# Editing a nanobody against hydrogenase maturation factor HypA

This site on HypA from Desulfovibrionaceae posed a mixed chemical problem. A helix carrying both leucines and polar side chains lay beside a strand with exposed backbone and a tyrosine, so a binder had to cover greasy surface without stranding polar groups. All structures and outcomes here were computed, and none was measured.

Target sequence: MHEMSIAQSLLTLVEQELQQRPGSRCTVIRVAHGTLANLVPEAFELAVEALTIGGPMQGVRLELRLVPLRIKCRSCGHEFEPEQKRLGPPLYPCPQCDEELGHTLVQGKELYLESLEIETD

Starting nanobody: DVQLVESGGGLVHPGGSLRLSCAASGRTSSIKVMGWFRQAPGKDREFVAAINRDDGSAYYADSVQGRFTISRDNDKNSVYLQMNSLKPEDTAVYYCAASSVNIISLRPSNYAYWGRGTQVTVSS

The predicted pose of the binder on its target:
């Protein structure tokens, strides 16, 4: 499962940090993910919970932040968050110049560990 | 065993551009994320940008967003940092870093492999 593999990788990053800080524990994991990162938040949360049950990270809170899609107009360079209201091919008219095609992705594919909260007992 | 070698640093006037390169050698198939950190004199090493080698997704520190672009060439086991609109605040030693974990981290402690650094100086 895609979310399980990502959750395993995330917990590896946290374990690396804890190994450098003996006697510590992680209480919060903050992850940022884009609309196009192909991540189902609820499945990801369940995967992290499943992988932490019975271990040193049981009870850790996972906090997810959605990174909204933003594109840059190929003609005028204006950056905007596209609005999709109809079925069919996604056309994203630039609000400044009405160009509808060829825009570049500014953000929306991100998947990264944003921060951790670590406490020493 | 992975080695990272940076190049492309130098002296540039404010507003100028530089392109940094980092080439990986050794057991490069294990590398999933490559990126750049920088360290100015008297400061902690800070995240600049990183790219996931598998899907090409990238993340940038706020201070460089819109001015710097990271890219990859997996056939050459290399990543590049195009730095435009350089400011004196960008002056630092820039380090290439690599991780075998397929999620970008902003923390230096999550990167197992590091280059020796290349100096970037932005001065009028």
């Amino acid at each position: 499962m895609h979310e399980m593999s990502i959750a395993q990788s995330l917990l590896t990053l946290v374990e690396q940090e804890l190994q450098q800080r003996p006697g510590s524990r992680c209480t919060v994991i903050r992850v940022a993910h884009g609309t196009l990162a192909n991540l189902v938040p609820e499945a990801f949360e369940l995967a992290v919970e499943a992988l932490t049950i019975g271990g040193p990270m049981q009870g850790v809170r996972l906090e997810l932040r959605l990174v909204p899609l933003r594109i840059k107009c190929r003609s005028c360079g204006h950056e905007f968050e596209p609005e999709q209201k109809r079925l069919g091919p996604p056309l994203y008219p630039c609000p400044q110049c009405d160009e509808e095609l060829g825009h570049t992705l500014v953000q929306g594919k991100e998947l990264y560990l944003e921060s951790l909260e670590i406490e020493t007992d | 065993d992975v080695q990272l070698v940076e190049s492309g640093g130098g002296l540039v006037h404010p507003g100028g551009s530089l392109r940094l390169s980092c080439a990986a050698s050794g057991r490069t198939s294990s590398i999933k994320v490559m990126g750049w950190f920088r360290q100015a004199p008297g400061k902690d090493r800070e995240f600049v940008a990183a790219i996931n080698r598998d899907d090409g997704s990238a993340y940038y520190a706020d201070s460089v967003q819109g001015r710097f672009t990271i890219s990859r060439d997996n056939d050459k086991n290399s990543v590049y940092l195009q730095m435009n609109s350089l400011k004196p605040e960008d002056t630092a030693v820039y380090y290439c870093a690599a991780s075998s974990v397929n999620i970008i981290s902003l923390r230096p402690s999550n990167y197992a492999y590091w280059g020796r650094g290349t100096q970037v100086t932005v001065s009028s």

Numbering is sequential along each chain, with no antibody scheme. At the start, the binder's CDR3 loop lay against the target helix from Ile6 to Glu17 and the strand at Tyr112 and Leu113, while its CDR2 reached Tyr112 through Tyr59. Every edit was made in the binder, on the best design so far, called the incumbent.

## Asparagine 110 to histidine

With the starting design as the baseline, asparagine 110 to histidine raised predicted affinity. In CDR3, Asn110 had rested on target Leu13 and hydrogen-bonded to its backbone and to Gln16. His110 traded those bonds for one to target Glu17 and lay against both Leu13 and Glu17. A flat ring with polar nitrogens plausibly suited this boundary between grease and charge, although neighboring contacts shifted too. This mutant became the incumbent.

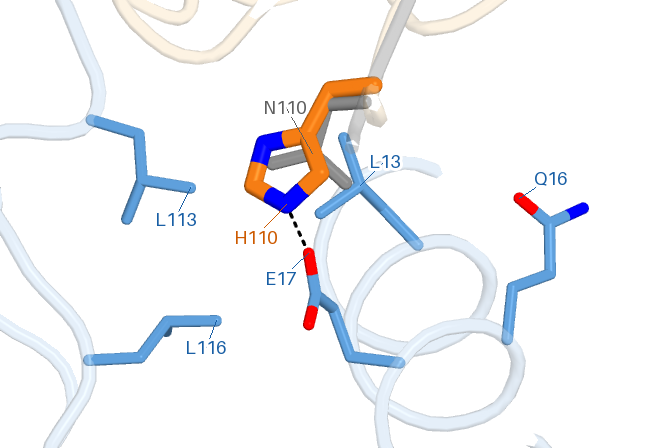
Asparagine 110 to histidine, with the old side chain gray, the new one orange, and target residues including Leu13, Gln16 and Glu17 blue. Each close-up shows one of several predicted models, with close polar atoms joined by dashes; the text counts only contacts that most of the models share.

## Valine 101 to lysine

With valine 101 changed to lysine, the binder's hold was predicted to stay about the same. Val101, in CDR3, had touched Ser9 and Leu13 on the target helix, and the longer lysine also reached Thr12. Its charge found no partner, and the edit was not kept.

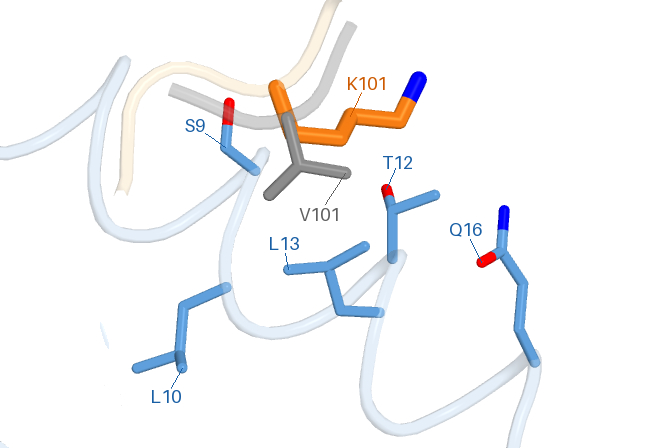
Valine 101 to lysine beside target Ser9, Thr12 and Leu13.

## Isoleucine 103 to lysine

The binder carrying isoleucine 103 to lysine fell far short of the incumbent in predicted binding. Ile103, in CDR3, had nestled among target Val31, Leu111, Tyr112 and Leu113. Lys103 made no consistent contact, and the binder docked differently, probably because burying a charge in that hydrophobic pocket was too costly.

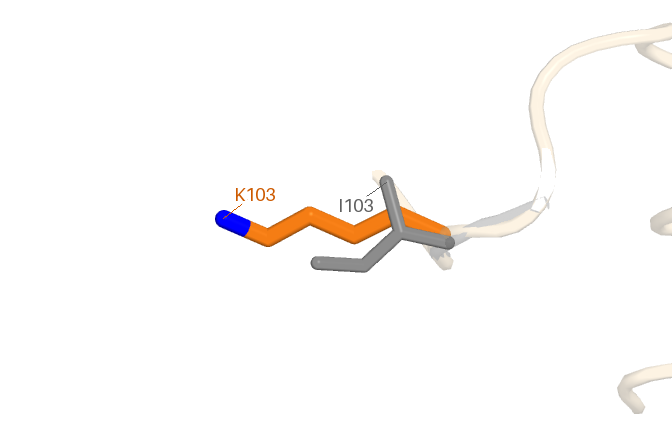
Isoleucine 103 to lysine, with the old binder laid onto the new pose and no target residue near enough to draw.

## Asparagine 102 to aspartate

In silico, the affinity of the asparagine 102 to aspartate mutant declined relative to the incumbent. Both residues hydrogen-bonded to target Ser9 through the CDR3 backbone, so the contacts did not explain the loss. An unpaired negative charge beside the helix was one possible cost.

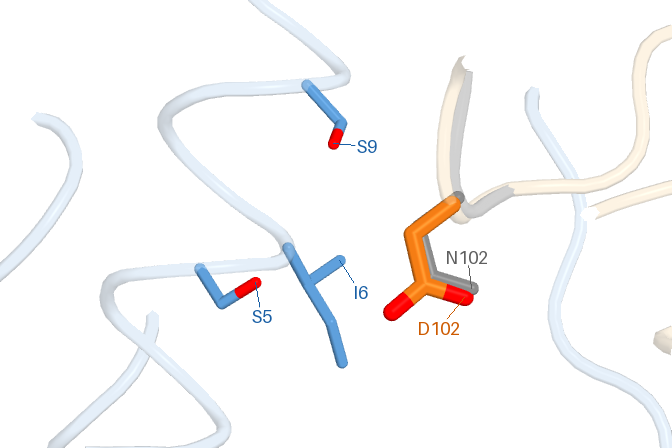
Asparagine 102 to aspartate near target Ser5, Ile6 and Ser9.

## Histidine 110 to methionine

Histidine 110 to methionine was a predicted impairment. Met110 stayed on target Leu13 and reached Val14 and Leu113, but gave up histidine's packing and hydrogen bond with Glu17. The backbone bond from binder Asn102 to target Ser9 also disappeared. Extra hydrophobic contact apparently did not repay these polar losses.

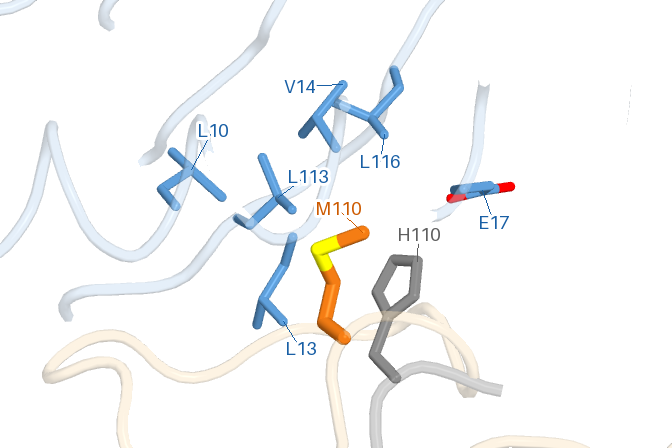
Histidine 110 to methionine among target Leu13, Val14, Glu17 and Leu113.

## Isoleucine 103 to threonine

For isoleucine 103 to threonine, the computed verdict was a large loss. No reliable binding arrangement emerged. Threonine branches like isoleucine but is smaller and polar, so it presumably underfilled the pocket by target Val31 and Leu113 while offering it a hydroxyl.

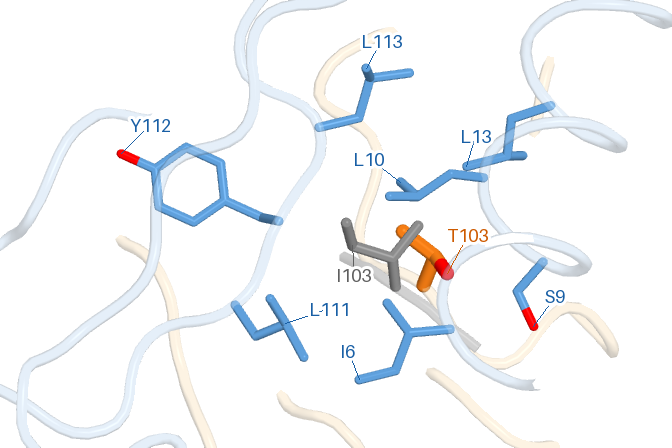
Isoleucine 103 to threonine with target Ile6, Leu10, Tyr112 and Leu113.

## Serine 57 to glutamate and serine 109 to tryptophan

Against the incumbent, serine 57 to glutamate with serine 109 to tryptophan sharply lowered predicted affinity. Binder Ser57, in CDR2, had only grazed target Lys109, as binder Ser109, in CDR3, had grazed target Glu17. The mutant could not be placed with confidence. Added charge or bulk might have been responsible, but neither edit could be singled out.

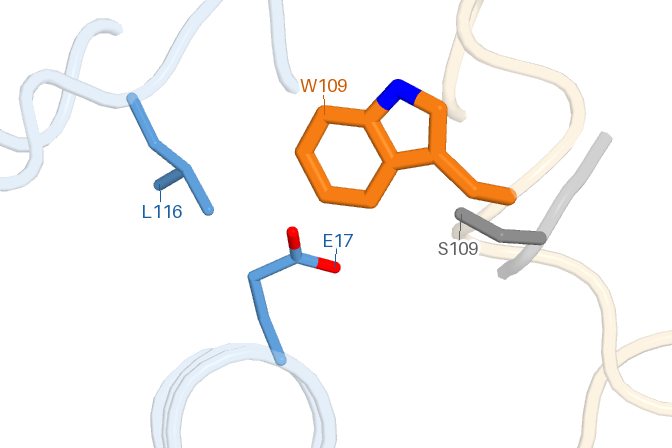
Serine 109 to tryptophan near target Glu17 and Leu116.

## Asparagine 102 to phenylalanine

With asparagine 102 changed to phenylalanine, the binder's hold was expected to loosen. Phe102 kept the backbone bond to target Ser9 and added packing on Ser5, Ile6 and Ser9, so lost contact was no explanation. Since aspartate had also fared worse, a small, neutral, polar side chain seemed to suit this spot.

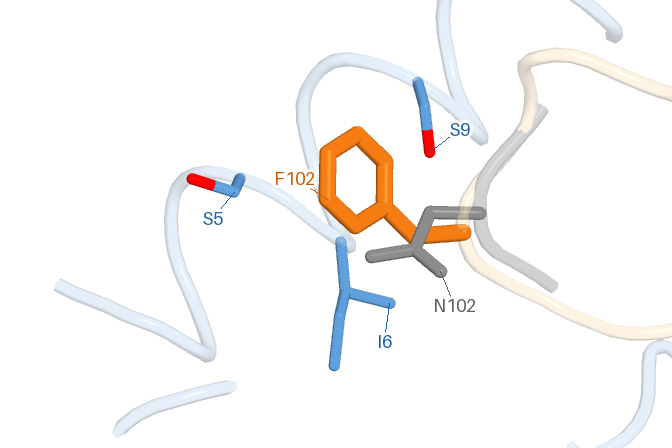
Asparagine 102 to phenylalanine against target Ser5, Ile6 and Ser9.

## Serine 100 to threonine and isoleucine 104 to tyrosine

The binder carrying serine 100 to threonine and isoleucine 104 to tyrosine greatly underperformed the incumbent in modelled binding. In CDR3, Ser100 had brushed target Ser9, whereas Thr100 had no lasting contact. Tyr104 retained isoleucine's packing on target Tyr112 and backbone pairing with Leu113, and added pairing with Leu111. However, binder Ile103 lost target Val31, and binder Asn102 swapped its backbone bond to target Ser9 for a side-chain one. The loop may have been seated less well, through either edit or both.

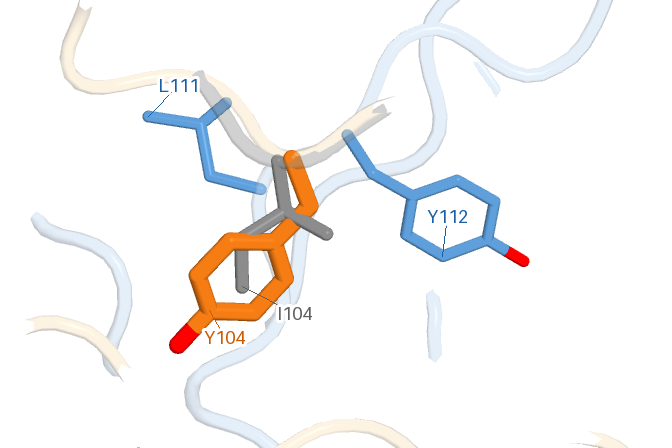
Isoleucine 104 to tyrosine beside target Leu111 and Tyr112.

## Tyrosine 59 to tryptophan

In silico, the affinity of the tyrosine 59 to tryptophan mutant dropped far below the incumbent's. Tyr59, in CDR2, had packed against and hydrogen-bonded to target Tyr112. With tryptophan there was no dependable pose, perhaps because the larger ring, lacking a hydroxyl, could not reproduce that fit.

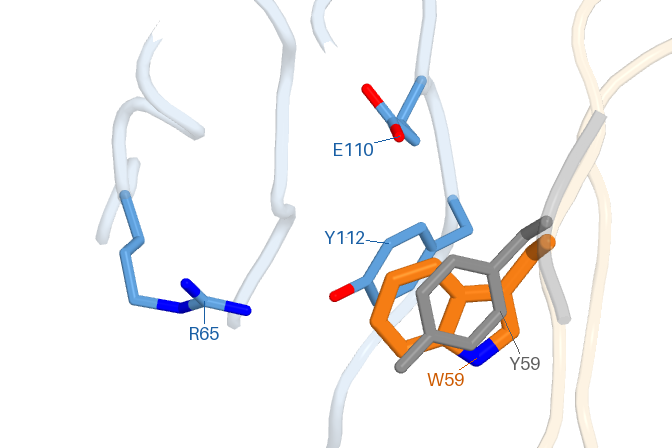
Tyrosine 59 to tryptophan near target Arg65, Glu110 and Tyr112.

## Alanine 58 to lysine and histidine 110 to arginine

Alanine 58 to lysine with histidine 110 to arginine was a severe predicted impairment. Binder Ala58, in CDR2, had scarcely met target Glu110, while binder His110 had bonded to target Glu17. Both new positive charges might have paired with those glutamates, yet no convincing complex formed, and the blame could not be divided.

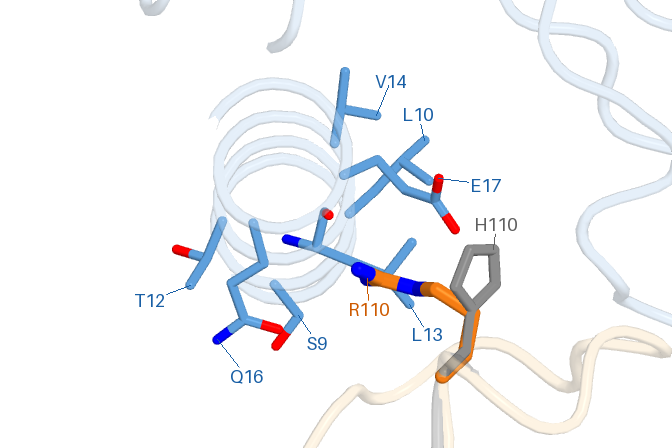
Histidine 110 to arginine, with the mutant laid onto the earlier design's pose, near target Leu13, Gln16 and Glu17.

## Alanine 58 to threonine and valine 101 to lysine

For alanine 58 to threonine with valine 101 to lysine, the computed verdict was a gain. Where alanine had made little contact, Thr58 paired backbone to backbone with target Lys109, and Lys101 again added target Thr12. Elsewhere, binder Asp55 met target His2, framework Gln65 bonded to the backbone of target Val106, and binder Asn102 bonded to target Ser5, though binder Ile103 lost target Leu111. Lysine alone had been neutral, which pointed to threonine or the combination. Both edits passed into the new incumbent.

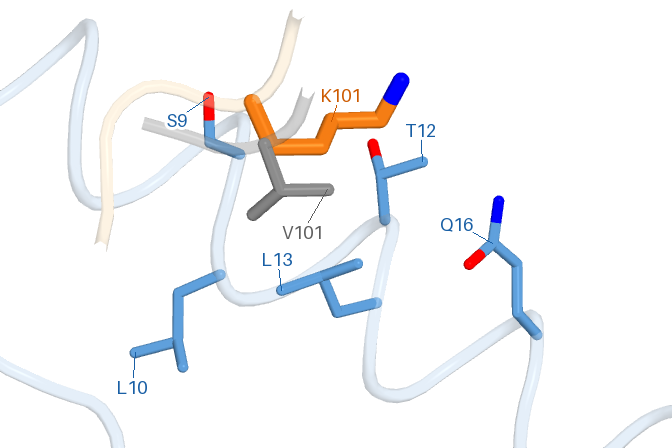
Valine 101 to lysine, in the double mutant, along target Ser9, Thr12 and Leu13.

## Isoleucine 104 to phenylalanine

With the incumbent as the baseline, isoleucine 104 to phenylalanine greatly lowered predicted affinity. Ile104 had leaned on target Tyr112 while pairing with the backbone of Leu113, but the mutant found no trustworthy placement. Together with the tyrosine-containing mutant, this suggested that an aromatic ring fitted this strand pairing poorly.

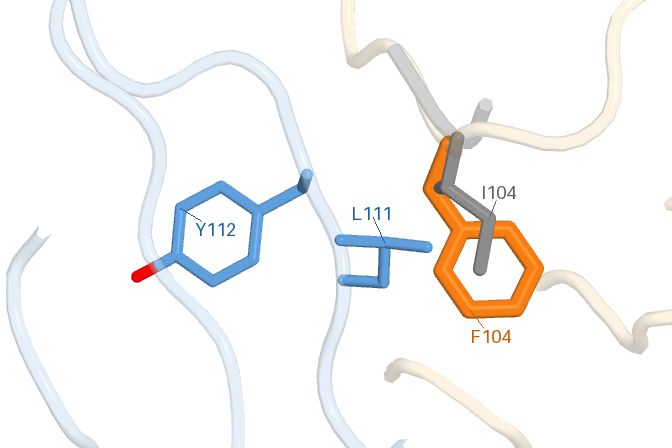
Isoleucine 104 to phenylalanine beside target Leu111 and Tyr112.

## Serine 57 to threonine

With serine 57 changed to threonine, the binder's hold was predicted to tighten. Ser57 had only skimmed target Lys109, Glu110 and Leu111, whereas Thr57 packed against these and Ala37. The added methyl probably filled a small gap while preserving the hydroxyl. This mutant became the incumbent.

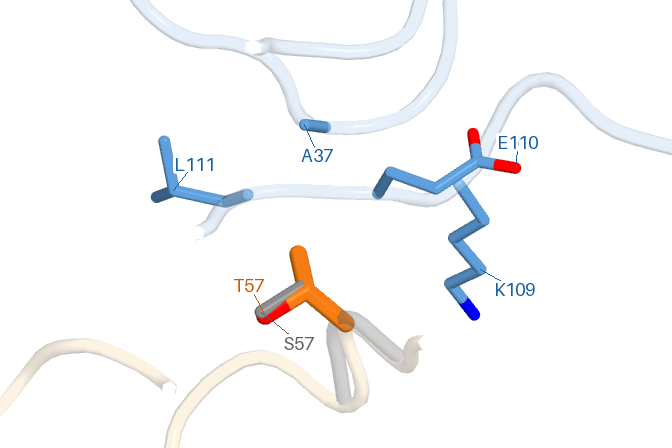
Serine 57 to threonine among target Ala37, Lys109, Glu110 and Leu111.

## Isoleucine 103 to methionine

The binder carrying isoleucine 103 to methionine trailed the incumbent badly in predicted binding. Met103 kept target Leu10, Val31, Tyr112 and Leu113, lost Ile6, and gained Leu13 and Leu111. Those contacts hardly explained so large a drop. With lysine and threonine also faring poorly, the pocket seemed to need isoleucine's compact, branched shape as well as its hydrophobicity.

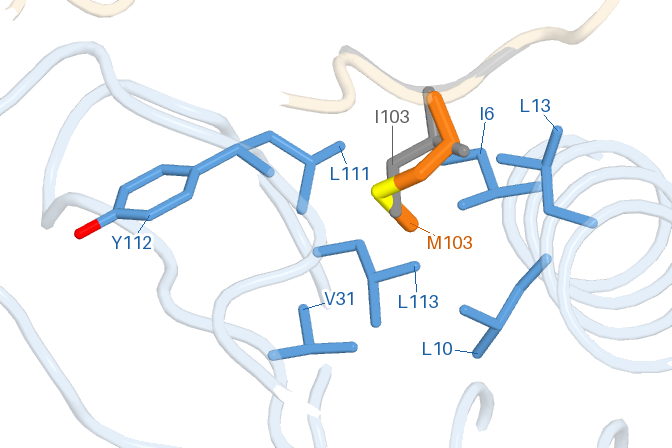
Isoleucine 103 to methionine amid target Ile6, Leu10, Val31 and Leu113.

## Lysine 101 to phenylalanine

In silico, the affinity of the lysine 101 to phenylalanine mutant was on par with the incumbent's. The ring covered the same target Ser9, Thr12 and Leu13, although binder His110 stopped packing on target Glu17. Position 101 appeared tolerant of quite different chemistry, and lysine stayed.

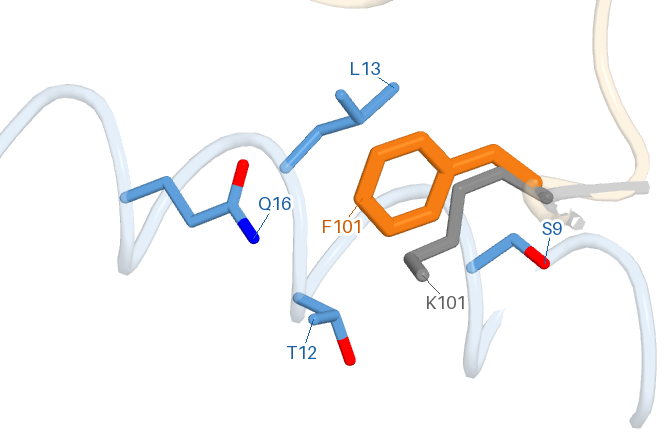
Lysine 101 to phenylalanine over target Ser9, Thr12 and Leu13.

## Threonine 57 to valine

Threonine 57 to valine was a major predicted impairment. Val57 still touched target Ala37, Glu110 and Leu111 but lost Lys109. Valine is nearly threonine's shape, so the hydroxyl probably mattered beside these charged residues, even though no hydrogen bond from it to the target was seen.

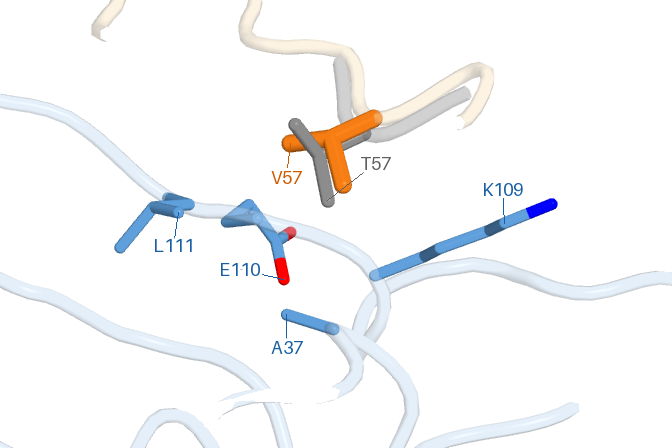
Threonine 57 to valine among target Ala37, Lys109, Glu110 and Leu111.

## Threonine 58 to alanine

For threonine 58 to alanine, the computed verdict was a large loss. Ala58 kept the backbone bond to target Lys109, but binder Thr57 lost its packing on target Glu110. This reversal isolated Thr58 as important in this design. Its side chain may have acted indirectly, with threonine's preference for extended backbone helping to position its neighbor.

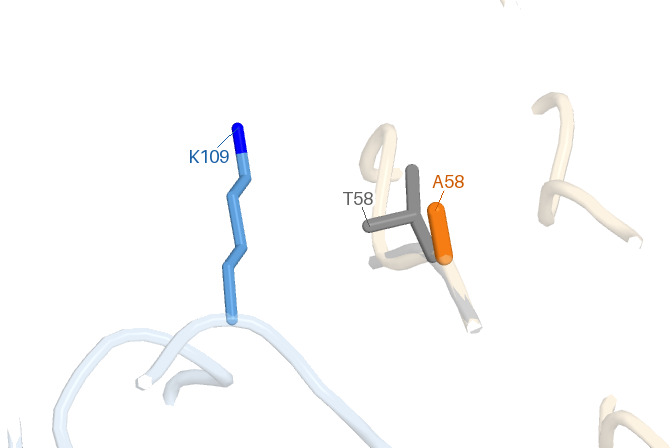
Threonine 58 to alanine beside target Lys109.

## The final design and what the target wanted

The best design was the incumbent established by serine 57 to threonine, which also carried Thr58, Lys101 and His110. Its predicted binding was far better than the start's, with a confidently modelled interface.

Final nanobody: DVQLVESGGGLVHPGGSLRLSCAASGRTSSIKVMGWFRQAPGKDREFVAAINRDDGTTYYADSVQGRFTISRDNDKNSVYLQMNSLKPEDTAVYYCAASSKNIISLRPSHYAYWGRGTQVTVSS

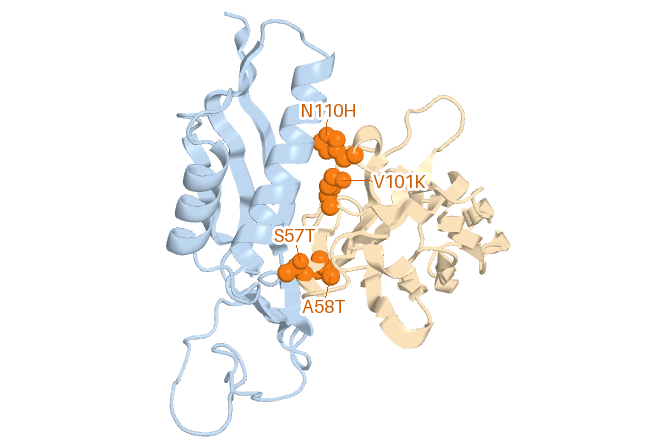
The whole final complex, with the target pale blue, the binder pale orange, and side chains that differ from the start as orange spheres.

In the binder's CDR3, the predictions favored Ile103 in the hydrophobic pocket between the target's helix and strand, with Ile104 against target Tyr112 and paired to the Leu113 backbone. Along the helix, they favored neutral, polar Asn102 by target Ser5 and Ser9, and His110 spanning target Leu13 and Glu17. Binder Arg107 also formed a salt bridge to that glutamate but was never edited. Position 101 accepted valine, lysine or phenylalanine.

In CDR2, the predictions favored small, branched, hydroxyl-bearing threonines at 57 and 58 beside target residues 109 to 111, and Tyr59 against target Tyr112. They disfavored charged, polar or unbranched replacements at binder position 103, aromatic rings at 102 and 104, aspartate at 102, tryptophan at 59, and purely nonpolar substitutes at 57, 58 and 110. On this target, matching shape and polarity appeared to matter more than adding contact.